Nanobody variants against the acetolactate synthase small subunit

The target was the acetolactate synthase small subunit from Erythrobacteraceae: MVISKELPADLAAKAQRRNWYTRENAEQLLDWIEETGQRFLGVDVAQAQDDGSWLLIDEGLDLSRQTENFEAVRRGRQFIGEYDGEGRMFAPVWQDRGA

Starting nanobody, numbered sequentially like the target: DVQLVESGGGLVQAGGSLRLSCAASGFTLSDYHNYWGRQAPGKGREWVSGISDDGEDIYYASSVKGRFTISRDNAKNTLYLQMNNLKPEDTALYYCATRDRYFFFANDSFSYWGQGTQVTVSS

This is the structural model for those sequences.
């Protein structure tokens, strides 16, 4: 039981709420996931609101069954590009490979 | 055992209010993300509102934002939906659901759904 690689503090600080990132910052997080060999599991998308709540977007990318991590990350970048827009936020999900 | 029981539905005139409850037993609601959904006659299921396991994130469908308020009372293990300024298009079977550890809004299916409580809004 060891967390073998931790999310760098400078990337964590770019999250608006815990795990929610703008497109640019989410893509940096995907770069980190790919570079460190973390297993990328997918990405949620939501619309941020002025009052701190989120608007539900009935879409997300579940890649938990994807066995090729390079392909998972590639599809994640494609999804983020497709769903980007004003106020859009993304929450990448990954698994520590040391688990 | 594990159970979600919705209540508080009924017939109400447009502009009125209702408060829905979802009582959970056999597990702790705040260990999971919790959601309200609805299904109108002849239409597919629609997510209405959600609240994260720690209560820090609250989500609404654009069609109900500003009229509906989700909340959870952890001591009572109960999820609520306060519905104000109800409209005929809000008529639906309302159900609560839980989502485990992955993806807040991903397309993955939820593990369990309640039976639902009917809300009917007359014009």
């Amino acid at each position: 039981m060891v967390i073998s690689k931790e999310l760098p503090a400078d990337l964590a600080a770019k999250a608006q709420r815990r795990n929610w990132y703008t497109r640019e910052n989410a893509e940096q997080l995907l770069d980190w996931i790919e570079e460190t060999g973390q297993r990328f599991l997918g990405v949620d998308v939501a619309q941020a609101q002025d009052d701190g709540s989120w608007l539900l977007i009935d879409e997300g990318l579940d890649l938990s069954r994807q066995t090729e991590n390079f392909e998972a990350v590639r599809r994640g970048r494609q999804f983020i590009g497709e769903y980007d827009g004003e106020g859009r936020m993304f929450a990448p999900v990954w698994q520590d490979r040391g688990a | 055992d594990v159970q979600l029981v919705e209540s508080g539905g009924g017939l109400v005139q447009a502009g009125g209010s209702l408060r829905l409850s979802c009582a959970a037993s056999g597990f702790t609601l705040s260990d999971y993300h919790n959601y309200w959904g609805r299904q109108a006659p002849g239409k597919g299921r629609e997510w209405v509102s959600g609240i994260s396991d720690d209560g820090e994130d609250i989500y609404y469908a654009s069609s109900v934002k500003g009229r509906f308020t989700i909340s959870r009372d952890n001591a009572k293990n109960t999820l609520y939906l306060q519905m104000n300024n109800l409209k005929p298009e809000d008529t639906a079977l309302y159900y609560c659901a839980t989502r485990d550890r992955y993806f807040f809004f991903a397309n993955d299916s939820f593990s369990y759904w309640g039976q639902g409580t009917q809300v009917t809004v007359s014009s």

All structures and binding outcomes here were computed, and none was measured.

With the binder edits E56->V and D57->N, affinity was predicted to fall. In CDR2, D57 had formed salt bridges with target R17 and R18 and a hydrogen bond to target W54, while E56 had only grazed the arginines. The candidate could not be placed reliably, perhaps because it lost two negative charges beside this positive patch. The starting nanobody remained the working design.

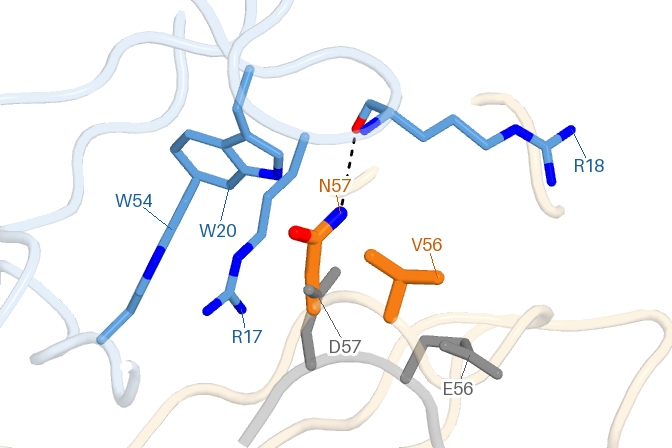
E56->V and D57->N beside target R17, R18 and W54, with old side chains gray, new ones orange and target residues blue. The close-ups each come from a single predicted structure, whose polar contacts are dashed; some don't hold up in repeat predictions, and the text doesn't count them.

Carrying F104->N in CDR3, the binder improved in predicted binding. Asparagine kept the backbone hydrogen bond to target D44 and added contact with target D62, an acidic neighbour that may have suited a small polar side chain in this arrangement. This became the working design.

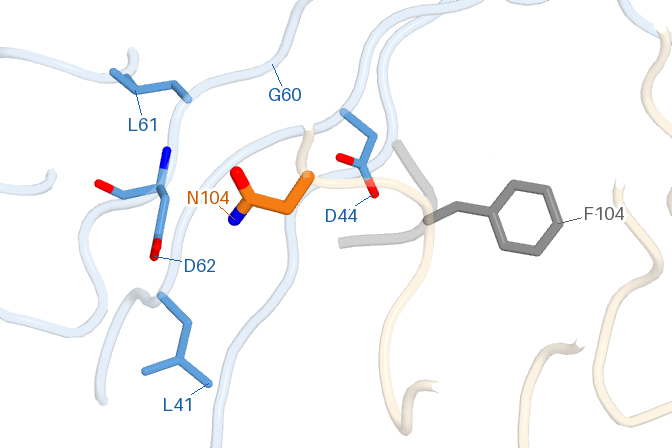
F104->N near target D44 and D62, with the old binder overlaid on the new pose.

In the Y59->W and S109->G variant, modelled binding was far weaker than in the working design. Y59 in CDR2 had hydrogen-bonded to target W20 and nestled against target W20, W54 and L56, whereas S109 in CDR3 had no lasting contact. No dependable complex emerged. Tryptophan may have been too bulky, though the two edits were not separated.

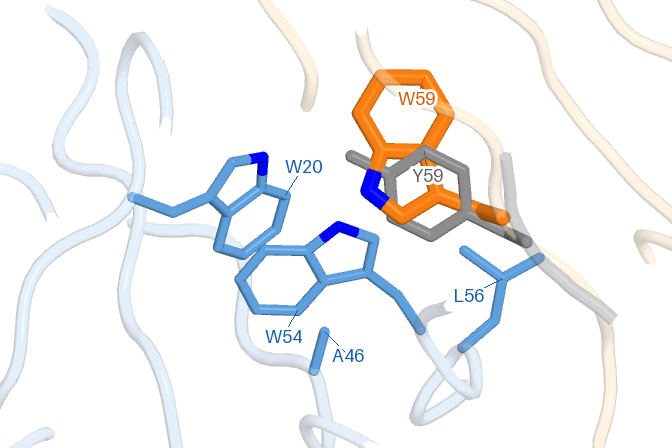
Y59->W among target W20, W54 and L56.

The prediction for Y59->H with N107->P was a large loss of binding. Histidine removed the tyrosine's hydroxyl, and proline replaced a CDR3 residue that had touched and hydrogen-bonded to target D62. Proline also restricts a loop's backbone, so either edit could have contributed. The candidate's placement was uncertain, and it was dropped.

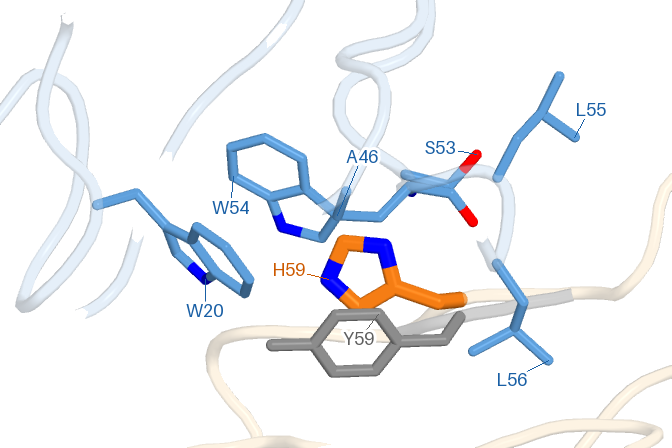
Y59->H near target W20, W54 and L56, with the variant overlaid on the earlier pose.

With N104->K and S109->L in place, computed binding was weaker than for the working design. The binder shifted, and K104 traded the contacts with target D44 and D62 for target L56 and D58, including a hydrogen bond to the D58 backbone. L109 reached target L41, and binder W47, D57 and F105 also gained contacts. These additions apparently did not compensate for the rearrangement.

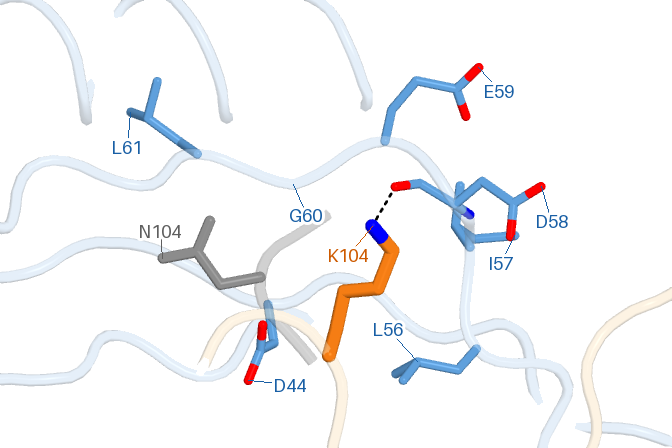
N104->K beside target D44, L56 and D58.

Y102->G with F105->G was expected to make the binder less potent than the working design. These CDR3 rings had rested on target N19 and E59 respectively, while the glycines only brushed target D44. Binder N104 also lost its packing against target D62. Less buried surface and a more flexible loop were plausible causes.

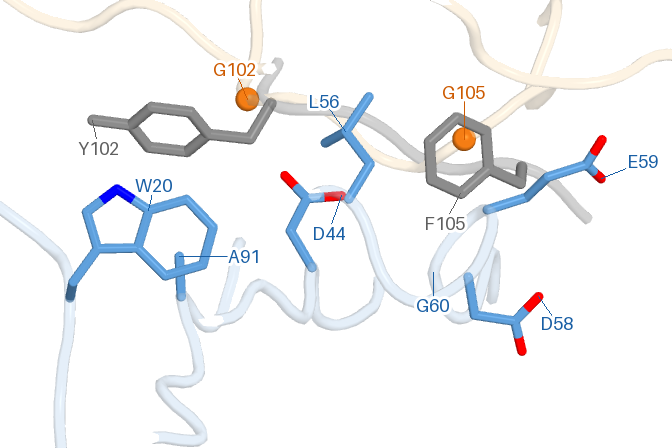
Y102->G and F105->G near target W20, D44 and E59.

With D57->Q and A106->N, affinity was predicted to drop sharply. In the working design, D57 had paired with target R17 and both hydrogen-bonded to and leaned on target W54. A106 in CDR3 had only skimmed target G60 and D62. No convincing bound structure was found, and the lost charge seemed the likelier cause, although this pair could not establish it.

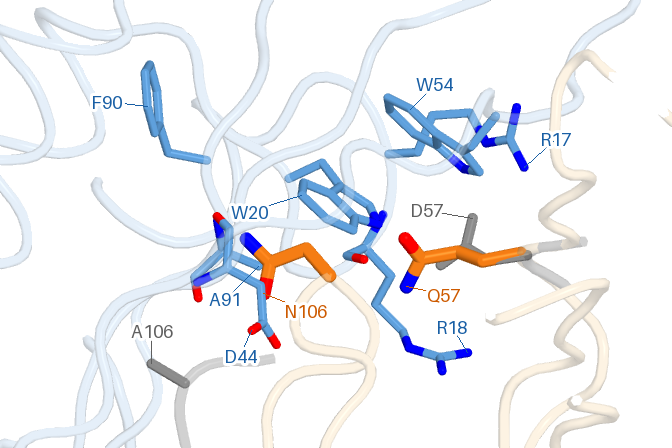
D57->Q and A106->N with target R17, R18, D44 and W54, the variant overlaid on the earlier pose.

Carrying D57->W and N104->K, the binder was severely impaired in modelled binding. A bulky neutral ring replaced the carboxylate facing target R17, and lysine replaced the asparagine beside target D44 and D62. Both positions had figured in earlier losses, and without a reliable complex the blame could not be divided.

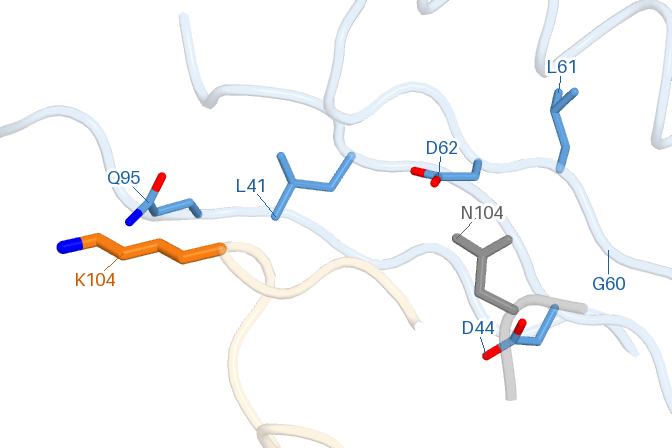
N104->K near target D44 and D62, with the variant overlaid on the earlier pose.

In the Y102->I and N104->F variant, predicted binding was far stronger, and both edits entered the working design. The binder settled differently. F104 kept the backbone hydrogen bond to target D44 and lay against target D44 and L56, while I102 gave up the tyrosine's packing on target N19 and just grazed target R18. Binder R101 gained a hydrogen bond to the backbone of target W94, and binder F103 and K65 met target V93 and Q49 respectively, although binder D57 stopped packing against target W54.

Because phenylalanine was back at 104, this candidate differed from the starting nanobody only by Y102->I, which therefore accounted for its advantage over the start. Isoleucine touched little itself, so it probably helped by letting the rest of CDR3 sit better.

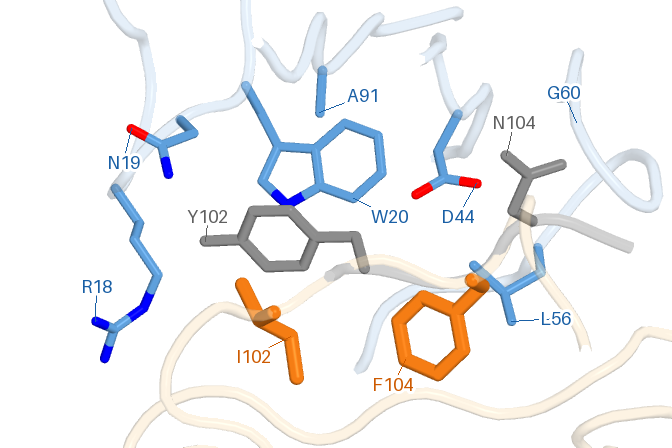
Y102->I and N104->F with target R18, N19, D44 and L56.

The computed result for Y59->M with R101->F was a large loss. Methionine still contacted target W20, W54 and L56 but lacked the hydrogen bond to W20. F101 lost the bond to target W94 and found no steady partner. Binder F104 also lost its packing on target D44 and L56, as did binder F105 on target L41. Hydrophobic bulk seemed a poor substitute for one or both hydrogen bonds.

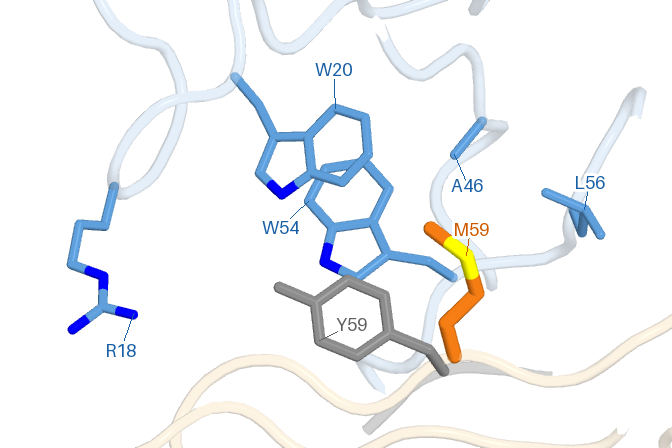
Y59->M among target W20, W54 and L56.

With S52->T and F110->G in place, predicted binding was stronger, and this became the working design. In CDR2, threonine's extra methyl group may have helped, since T52 rested against target R18 where serine had hardly reached it. Binder D57 also regained its packing on target W54. Position 110 in CDR3 had no stable contact before or after, but an indirect contribution remained possible.

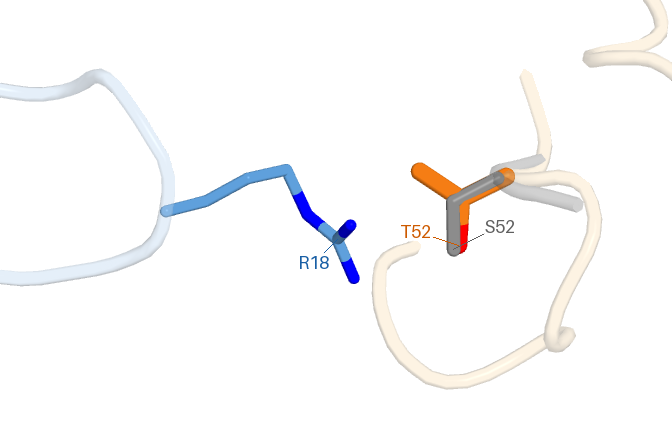
S52->T beside target R18.

N107->D was expected to leave the binder about as potent as the working design. By this stage, neither asparagine nor aspartate at this CDR3 position held a steady contact with the target, which probably explained why the added charge mattered little. N107 was retained.

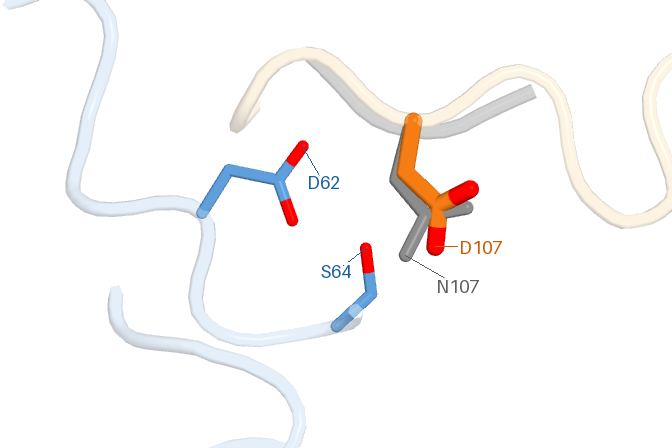
N107->D with target D62 and S64.

With T52->Y and I102->H, affinity was predicted to fall steeply, and the bound arrangement became uncertain. T52 had lain against target R18, and I102 had lightly touched target R18 and N19. Two rings might have crowded that loop, but neither edit was tested alone.

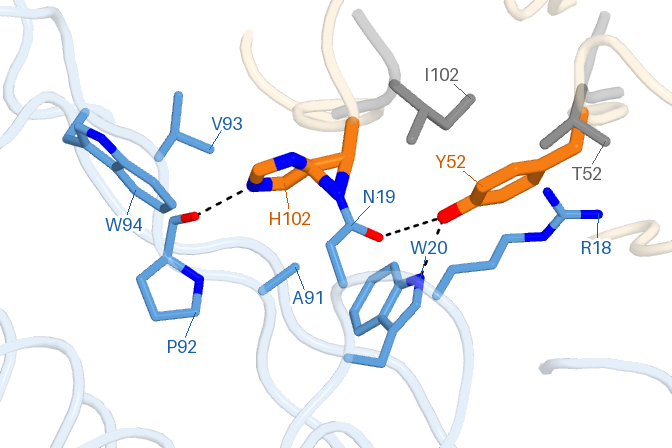
T52->Y and I102->H near target R18, N19 and W20.

Carrying D57->Q alone, the binder was greatly impaired in computed binding and had no well-defined position on the target. Aspartate had formed salt bridges with target R17 and R18 while hydrogen-bonding to and resting on target W54. Glutamine can form hydrogen bonds but is longer and neutral. Together with the earlier asparagine and tryptophan candidates, this suggested a need for a short, negative side chain.

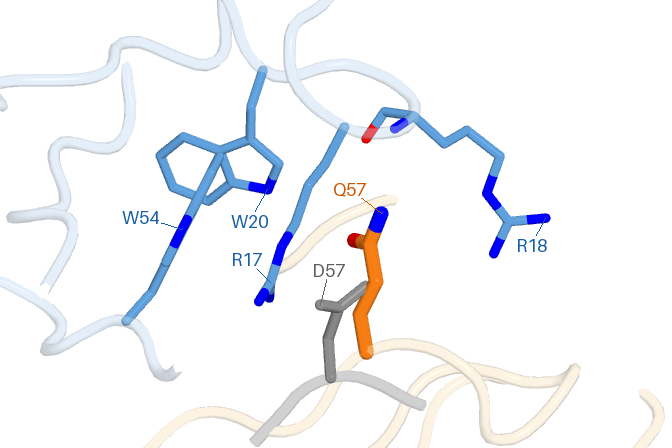
D57->Q beside target R17, R18 and W54.

In the Y59->V and F104->K variant, modelled binding was far weaker than in the working design. Valine still touched target W54 and L56 but no longer reached target W20. Lysine kept contact with target L56 but lost both the packing and the backbone hydrogen bond at target D44. The binder shifted, its F103 leaving target V93 and its F105 leaving target L41, so the two rings may have helped hold it in position.

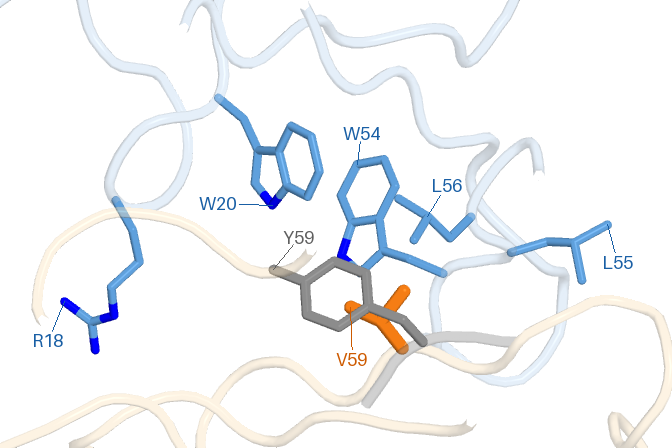
Y59->V among target W20, W54 and L56.

The prediction for F104->Y with F105->Y was a large loss. F105 had spread across target L41 to D44, G60 to D62 and V93, with a backbone hydrogen bond to D44, whereas Y105 only skimmed target D44 and G60. Y104 moved to target L41 and D62, hydrogen-bonding to the latter, and binder R101 lost its bond to target W94. The site around F105 may have had no room for a hydroxyl, though either edit could have displaced the loop.

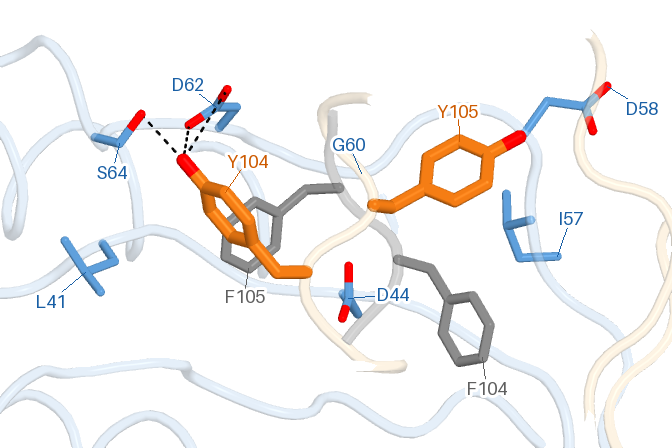
F104->Y and F105->Y with target L41, D44, G60 and D62.

The best design overall carried S52->T, Y102->I and F110->G, had a confidently modelled interface, and was predicted to bind far better than the start: DVQLVESGGGLVQAGGSLRLSCAASGFTLSDYHNYWGRQAPGKGREWVSGITDDGEDIYYASSVKGRFTISRDNAKNTLYLQMNNLKPEDTALYYCATRDRIFFFANDSGSYWGQGTQVTVSS

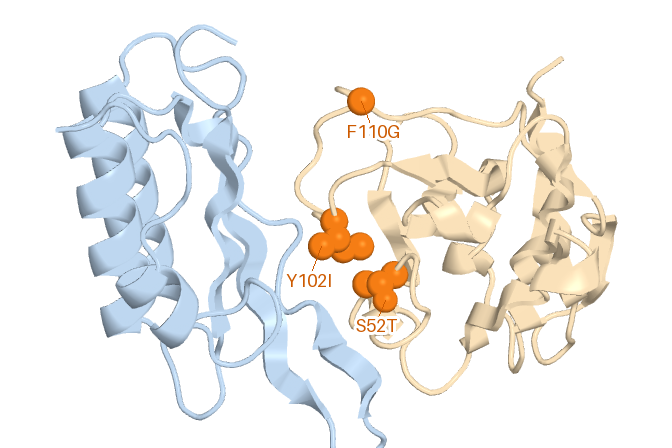
The final complex, with the target pale blue, the binder pale orange and side chains that differ from the start as orange spheres.

The predictions favored an acidic CDR2 facing target R17 and R18. Binder D57 had the clearest support, with D54 and E56 adding salt bridges and a compact T52 alongside. Binder I58 and Y60 paired through their backbones with the target strand carrying W54 and L56, and binder K65 formed a salt bridge with target D51. Tyrosine at binder position 59 supplied both aromatic packing and a hydrogen bond to target W20. Every replacement fared far worse, though each came with a second edit.

In CDR3, the predictions favored isoleucine over tyrosine at 102, R101 reaching the backbone of target W94, and phenylalanines at 103 to 105 covering the target surface around L41, D44, L56 and V93. Asparagine at 104 helped alongside Y102 but was not tried with I102. The main thing to avoid was losing the aspartate at binder position 57. On the weaker evidence of paired edits, the predictions also disfavored a large ring at 52, lysine at 104, and glycine or tyrosine at 105.